# A nanobody interface with gas vesicle protein GvpG

The target is gas vesicle protein GvpG from Brockia lithotrophica: MDAGTSDSIFYVRELLARFGARIYLGKRQWELEWMEEELDELFESGLILREEYLKAKRILSRELRELAHTSDVSESPAEGE

The starting nanobody, numbered sequentially along its chain: QVQLVESGGGVVQPGRSLRLSCAASGSDFIIRHGGWYRQAPGKQRELVASIVVINGITNYADSVKGRFTISRDNSKNTMYLQMNSLKPEDTAVYYCYATVRYISPDYPRRLDRYWGQGTQVTVSS

Backbone model:
């Protein structure tokens, strides 16, 4: 079991990538929100299993909560571009 | 702003085929997902088929698998449901849906689902 993808954002990215949803927006909050919307649609459309959906939703909820806690200034500490 | 116009329904004998179309009109949107639900009298609405527009991955209800095929033509913003070997049990109002994002540069735009008006399919001898 790969620890890097079993309960991390990479799990969600790989799941969405199976359906052509590669989300790059330049702002992590928008990317997470967009990922959640695509995930909800895939589940409603019967394209992913309930188990996959619930795991991905848990991961996204955690990431959004952590982002709100640690990045209320909404910037990357890397060079600005 | 997005409208879905369904066509192709009608009355046919068992064993015949019909092709439903669902055309999206409007501007500045990309269809991300789509499909059909149906509702027969006295029954709950059920998913018939769904498609991921960008890569064509599909899902079908067990009752139609092997007989129905969903497809799309991205250049026309149109989806199709080919219904072969129709049975009386397929009689229902068929509703297409499309889930879209506007192609505006506004990144926080939400994914919105739109519904067609419904088209009657009746299979009877």
């Amino acid at each position: 079991m790969d620890a890097g993808t079993s309960d991390s954002i990479f799990y969600v990215r790989e799941l969405l990538a199976r359906f052509g949803a590669r989300i790059y927006l330049g702002k992590r909050q928008w990317e997470l929100e967009w990922m959640e919307e695509e995930l909800d649609e895939l589940f409603e459309s019967g394209l992913i299993l309930r188990e996959e959906y619930l795991k991905a939703k848990r991961i996204l909820s955690r990431e959004l909560r952590e982002l709100a806690h640690t990045s209320d200034v909404s910037e990357s500490p890397a060079e600005g571009e | 702003q997005v409208q879905l116009v369904e066509s192709g329904g009608g009355v046919v004998q068992p064993g015949r085929s019909l092709r439903l179309s669902c055309a999206a009109s409007g501007s500045d949107f990309i269809i991300r997902h789509g499909g059909w639900y149906r509702q027969a009298p006295g029954k709950q609405r059920e998913l018939v088929a769904s498609i991921v527009v960008i890569n064509g991955i599909t899902n079908y209800a067990d009752s139609v698998k092997g007989r129905f095929t969903i497809s799309r033509d991205n250049s026309k913003n149109t989806m199709y449901l080919q219904m072969n070997s129709l049975k009386p049990e397929d009689t229902a109002v068929y509703y297409c849906y499309a889930t879209v994002r506007y192609i505006s540069p506004d990144y926080p735009r939400r994914l919105d689902r739109y519904w067609g008006q419904g088209t009657q399919v009746t299979v009877s001898s």

All structures and binding outcomes here are computed predictions, untested by experiment.

## CDR3 and the target's helical surface

The first variant makes two changes in the binder's CDR3, Y107R and R110P. Tyr107 rests against the target's Trp30, while Arg110 only grazes its Glu37. Predicted binding improves over the starting design. Arg107 keeps the Trp30 contact and adds a salt bridge to target Glu33, while Pro110 stays peripheral. Arginine can lie along an aromatic ring and still reach a carboxylate, which may explain the gain, although proline could contribute. This variant becomes the working design.

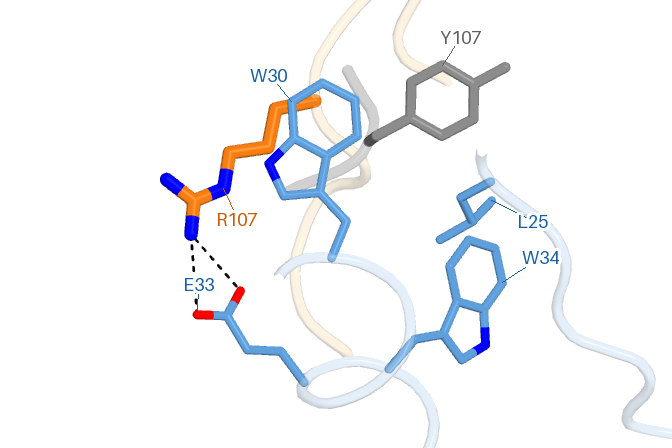
Y107R near Trp30 and Glu33, with the old side chain gray, the new one orange and target residues blue. Dashes in these pictures mark polar contacts in a single prediction; the discussion ignores those that don't recur across predictions.

Next, I54V shortens a CDR2 side chain lying against target Gly20, and R107G removes the arginine that spans Trp30 and Glu33. The variant is predicted to associate less readily than the working design. Val54 still meets Gly20, but Gly107 loses the salt bridge and scarcely reaches Trp30, making it the likelier cause. Neither change is kept.

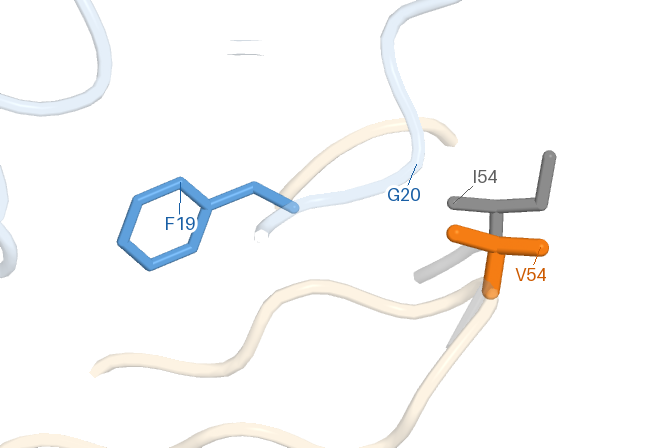
I54V beside target Phe19 and Gly20.

T99S trims a CDR3 threonine that hydrogen-bonds to and presses against target Glu41, while R107Y replaces the partner of Trp30 and Glu33. The computed affinity roughly equals that of the working design, which stays in place. Ser99 keeps the hydrogen bond, Tyr107 contacts only Trp30, and binder Tyr97 switches its hydrogen bond from target Ser45 to Glu41. Either the lost salt bridge matters little or serine compensates for it.

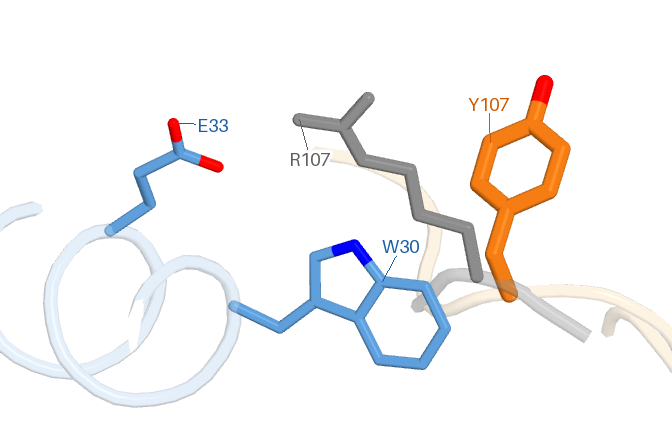
R107Y beside target Trp30 and Glu33.

R32S replaces a CDR1 arginine paired with target Glu38, and R113L a CDR3 arginine paired with Glu41 and Glu44. The variant is expected to be far less able to bind, and is dropped. No reliable bound arrangement emerges. Stripping positive charge from a surface facing so many glutamates is a plausible cause, though the two changes cannot be separated.

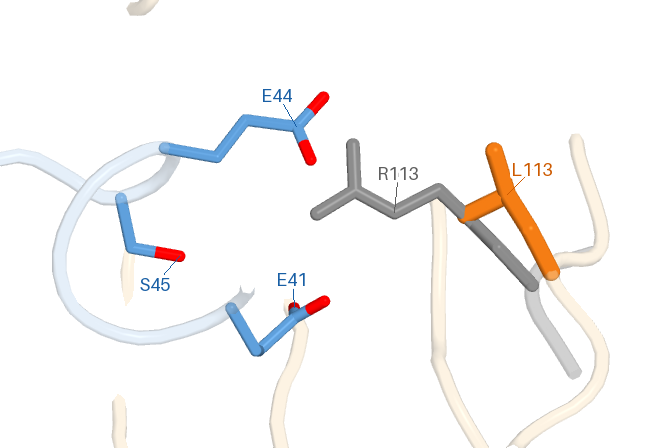
R113L near target Glu41, Glu44 and Ser45, with the variant overlaid on the earlier design's pose.

I54L reshapes the binder's contact with Gly20. It comes with R101S, at a CDR3 arginine that lies against target Trp34 and forms salt bridges to Glu37 and Glu38. Together they sharply reduce predicted binding, and are discarded. Leu54 largely slips off Gly20, and Ser101 touches Trp34 but cannot pair with the glutamates. Extra packing nearby apparently fails to replace the lost charge.

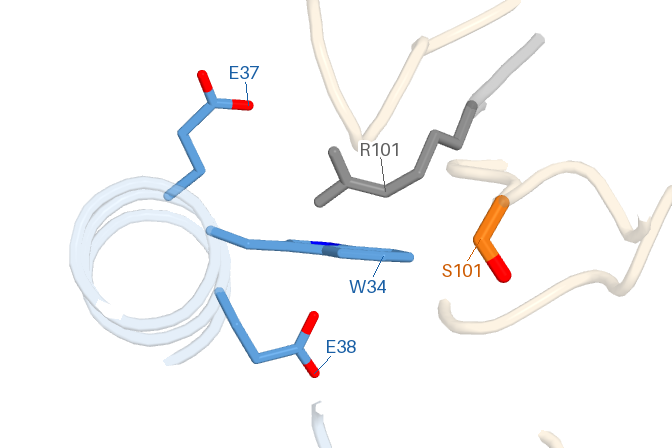
R101S among target Trp34, Glu37 and Glu38.

## CDR2 around Phe19 and Ser45, with CDR3 near Glu37

S50D alters a CDR2 serine that sits against target Ser45 and hydrogen-bonds to its backbone, while P110Y replaces the proline skirting Glu37. This variant should bind far less tightly than the working design, and is set aside. The complex cannot be modelled with confidence. Aspartate may be unwelcome in a close polar contact on an acidic target, or losing proline may alter the loop.

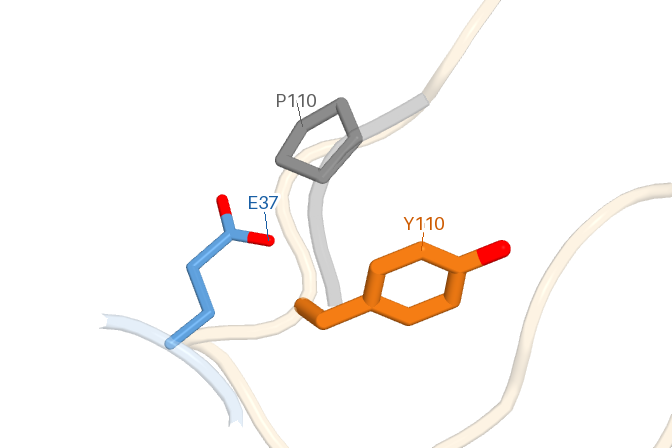
P110Y near target Glu37, with the variant superimposed on the earlier design's pose.

S50G, V52I, I57S and L111S arrive together. In the binder, Ser50 holds target Ser45, Val52 and Ile57 cover Phe19, and Leu111 lies across Glu37 and Glu38, its backbone hydrogen-bonded to Glu37. Predicted binding weakens greatly, and nothing is kept. Again no dependable pose is found. Three of the changes shrink contacting side chains, so lost packing is a reasonable suspect, but no single change can be blamed.

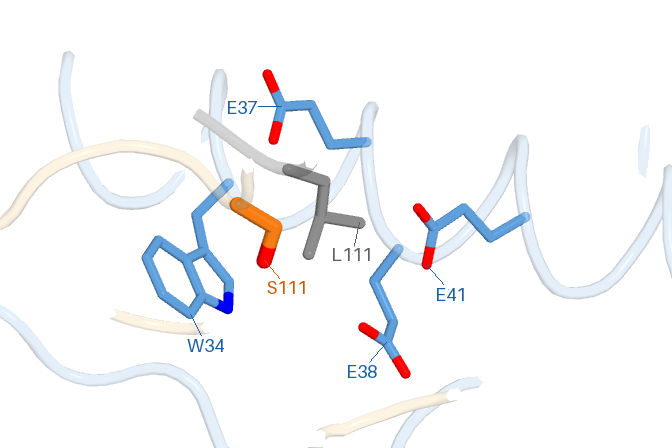
L111S near target Trp34, Glu37, Glu38 and Glu41.

## The loops facing Glu38, Glu41 and Gly20

H33Y enlarges a CDR1 histidine that hydrogen-bonds to target Glu38 and leans on Glu41, and I54V again trims the contact with Gly20. The variant is predicted to associate more readily and becomes the working design. Tyr33 retains the hydrogen bond while its ring lies against Glu38, Glu41 and Leu42. Val54 stays on Gly20, and binder Val52 gains contact with the target's Leu47. Tyrosine's broader fit is the likely benefit, though it is not tested alone.

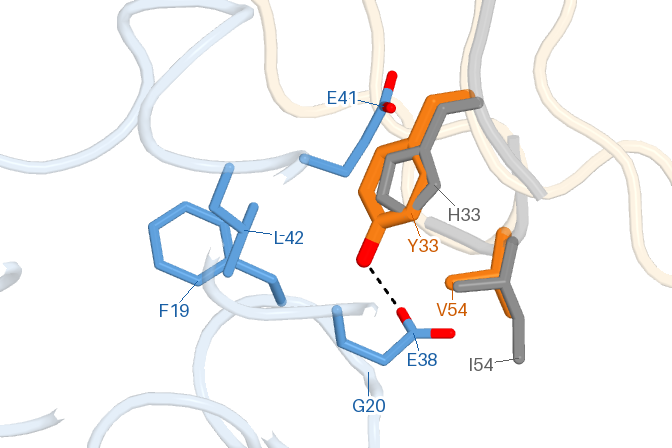
H33Y and I54V with target Phe19, Gly20, Glu38, Glu41 and Leu42.

Four CDR3 changes follow: T99S, S104T, D106G and R109S. Thr99 bonds to target Glu41, Ser104 has no lasting contact, and Asp106 and Arg109 only brush Trp30 and Glu37, respectively. The modelled affinity exceeds that of the working design, so all four are carried forward. Their own contacts hardly change, but binder Leu111 now reaches Glu41, and Arg113 hydrogen-bonds to target Ser45. The loop may settle more closely, and removing an aspartate near an acidic surface could help.

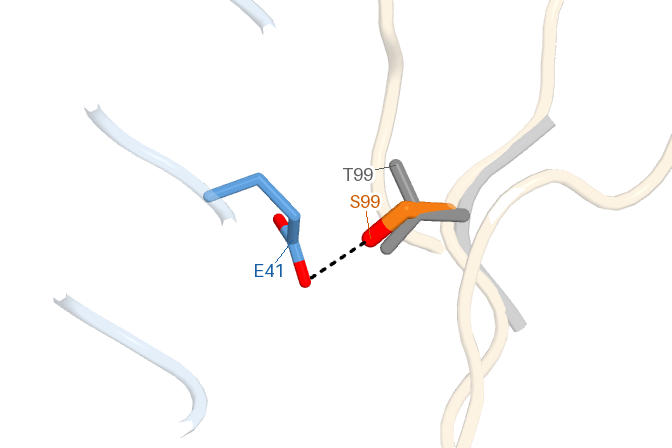
T99S beside target Glu41.

The next variant combines D28S, Y33F, V54T and R107Y. Binder Asp28 has no stable partner, Tyr33 bonds to Glu38 amid its ring contacts, Val54 meets Gly20, and Arg107 spans Trp30 and Glu33. The result is expected to be much less able to bind, and is not adopted. Phe33 preserves the packing but lacks the hydrogen-bonding hydroxyl, Thr54 leaves Gly20, and Tyr107 gives up Glu33. Binder Arg113 also loses its salt bridge to Glu44. These losses probably accumulate.

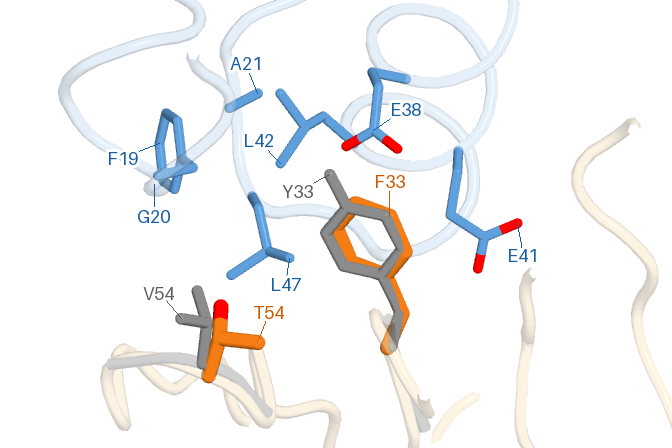
Y33F and V54T near target Phe19, Gly20, Glu38, Glu41 and Leu42.

## CDR3 along the stretch from Trp30 to Ser45

T58Y enlarges a CDR2 residue at the fringe of the target's Leu47, while L111F replaces the leucine lying across Glu37, Glu38 and Glu41. The pair greatly reduces predicted binding and is left behind. Both new residues keep their predecessors' contacts, and binder Asn59 loses its packing against target Leu47. So small a difference does not explain so large a decline.

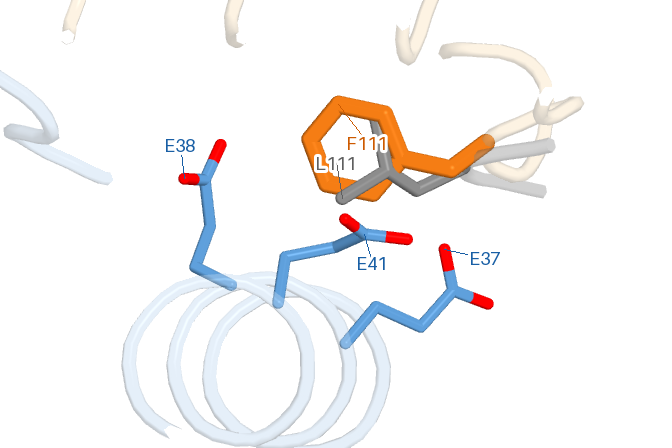
L111F against target Glu37, Glu38 and Glu41.

R32K swaps the cation facing target Glu38. R113Y replaces the arginine that pairs with Glu41 and Glu44 and hydrogen-bonds to Ser45. The variant should bind less tightly than the working design, which is retained. Lys32 preserves its salt bridge, whereas Tyr113 touches and hydrogen-bonds to Glu41 alone. A neutral ring seems a poor substitute for a positive charge between carboxylates.

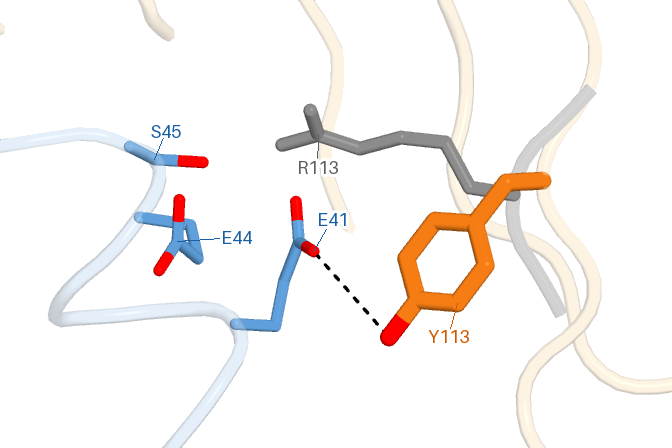
R113Y near target Glu41, Glu44 and Ser45.

V54W, Y97N, S99A and L111Y alter the binder's contact with Gly20, its hydrogen bonds to Ser45 and Glu41, and its packing along Glu37, Glu38 and Glu41, respectively. Predicted binding is much weakened, and the changes are dropped. Tyr111 adds a hydrogen bond to Glu38, but Asn97 disengages and Ala99 cannot bond to Glu41. Trp54 makes only glancing contacts, and binder Val52 loses target Phe19 and Leu47. One added bond apparently cannot offset such widespread loosening.

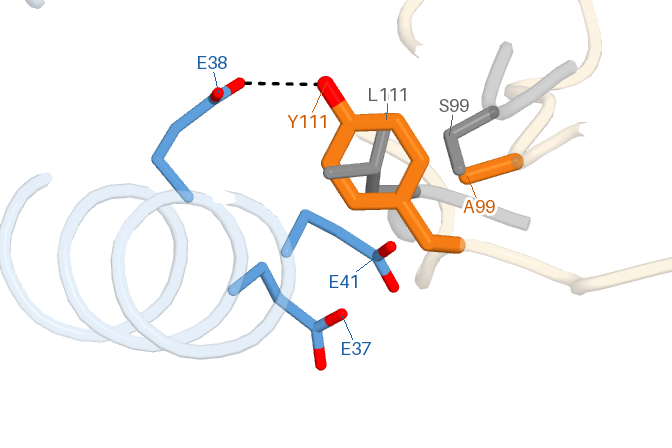
L111Y and S99A beside target Glu37, Glu38 and Glu41.

S99T restores threonine at the binder's hydrogen bond to Glu41, and R107Y restores tyrosine where arginine meets Trp30 and Glu33. The variant is predicted to associate less readily, so the working design stands. Thr99 keeps serine's contacts, while Tyr107 loses the salt bridge. Since Tyr107 came out level when introduced with Ser99, both serine and arginine may contribute.

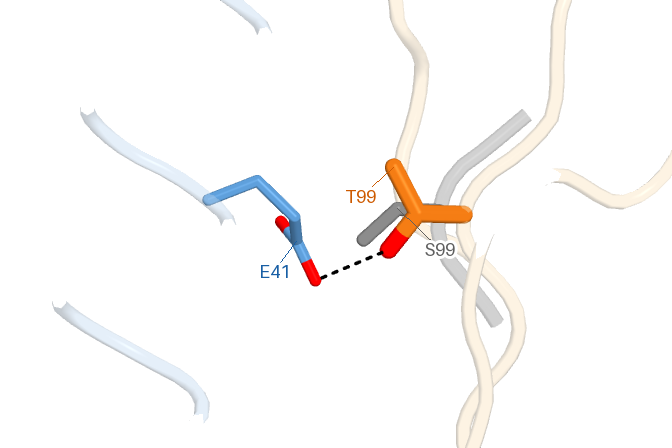
S99T beside target Glu41.

R32K returns at the salt bridge to target Glu38, now with G106S, where the binder's glycine only skims Trp30. The computed affinity about equals that of the working design, and the changes are not taken up. Lys32 maintains the bridge and Ser106 remains marginal. Either cation appears to serve at position 32, which points to R113Y as the cause of the decline when it accompanied R32K.

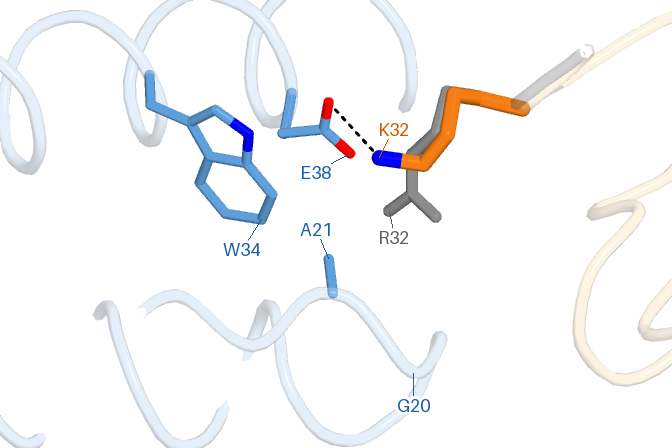
R32K near target Trp34 and Glu38.

S99Y enlarges the serine bonded to target Glu41, and G106M adds a side chain at the edge of Trp30. This variant is expected to be far less able to bind, and is not kept. Tyr99 still bonds to Glu41 and Met106 adds no real contact, but binder Arg113 loses its salt bridge to Glu41 and its hydrogen bond to Ser45. The ring probably crowds the arginine, although methionine may share responsibility.

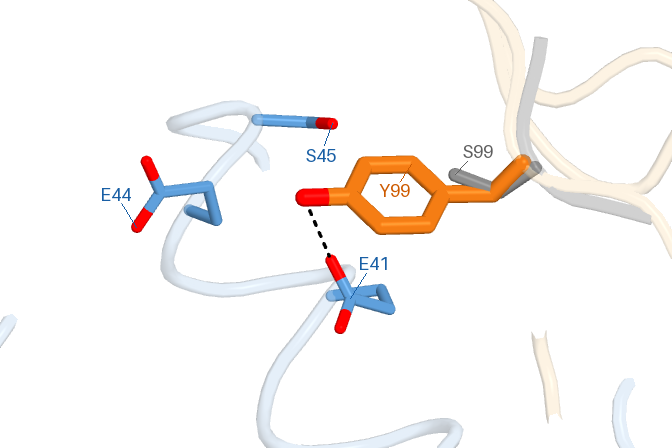
S99Y near target Glu41, Glu44 and Ser45.

## The interface as a whole

The best design carries H33Y, I54V, T99S, S104T, D106G, Y107R, R109S and R110P. It is predicted to bind far better than the starting nanobody, with a confidently modelled interface.

Its sequence is: QVQLVESGGGVVQPGRSLRLSCAASGSDFIIRYGGWYRQAPGKQRELVASIVVVNGITNYADSVKGRFTISRDNSKNTMYLQMNSLKPEDTAVYYCYASVRYITPGRPSPLDRYWGQGTQVTVSS

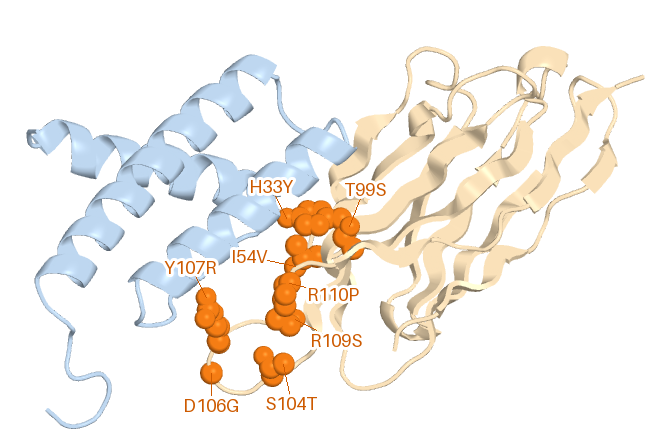
The final complex, with the target pale blue, the binder pale orange and side chains that differ from the start as orange spheres.

The predictions favor a binder that meets GvpG's helical glutamates with long, positive side chains: arginine or lysine at 32 for Glu38, Arg101 for Glu37 and Glu38, Arg107 for Glu33, and Arg113 for Glu41 and Glu44. Arg101 and Arg107 also cover the target's Trp34 and Trp30, helped by binder Pro108.

Among these charges, the favored design places a hydrogen-bonding ring at 33, a small hydroxyl-bearing residue at 99 and leucine at 111. Binder Ser50, Asn59 and Tyr97 hydrogen-bond around target Ser45 and Gly46, while the modest aliphatic side chains of Val52, Val54 and Ile57 cover Phe19 and Gly20.

The predictions argue against neutralizing the salt-bridging residues, removing hydrogen-bonding groups, introducing an acid at 50, or placing bulky rings at 54, 99 or 111. Because every variant combines changes, these preferences remain inferences about individual positions.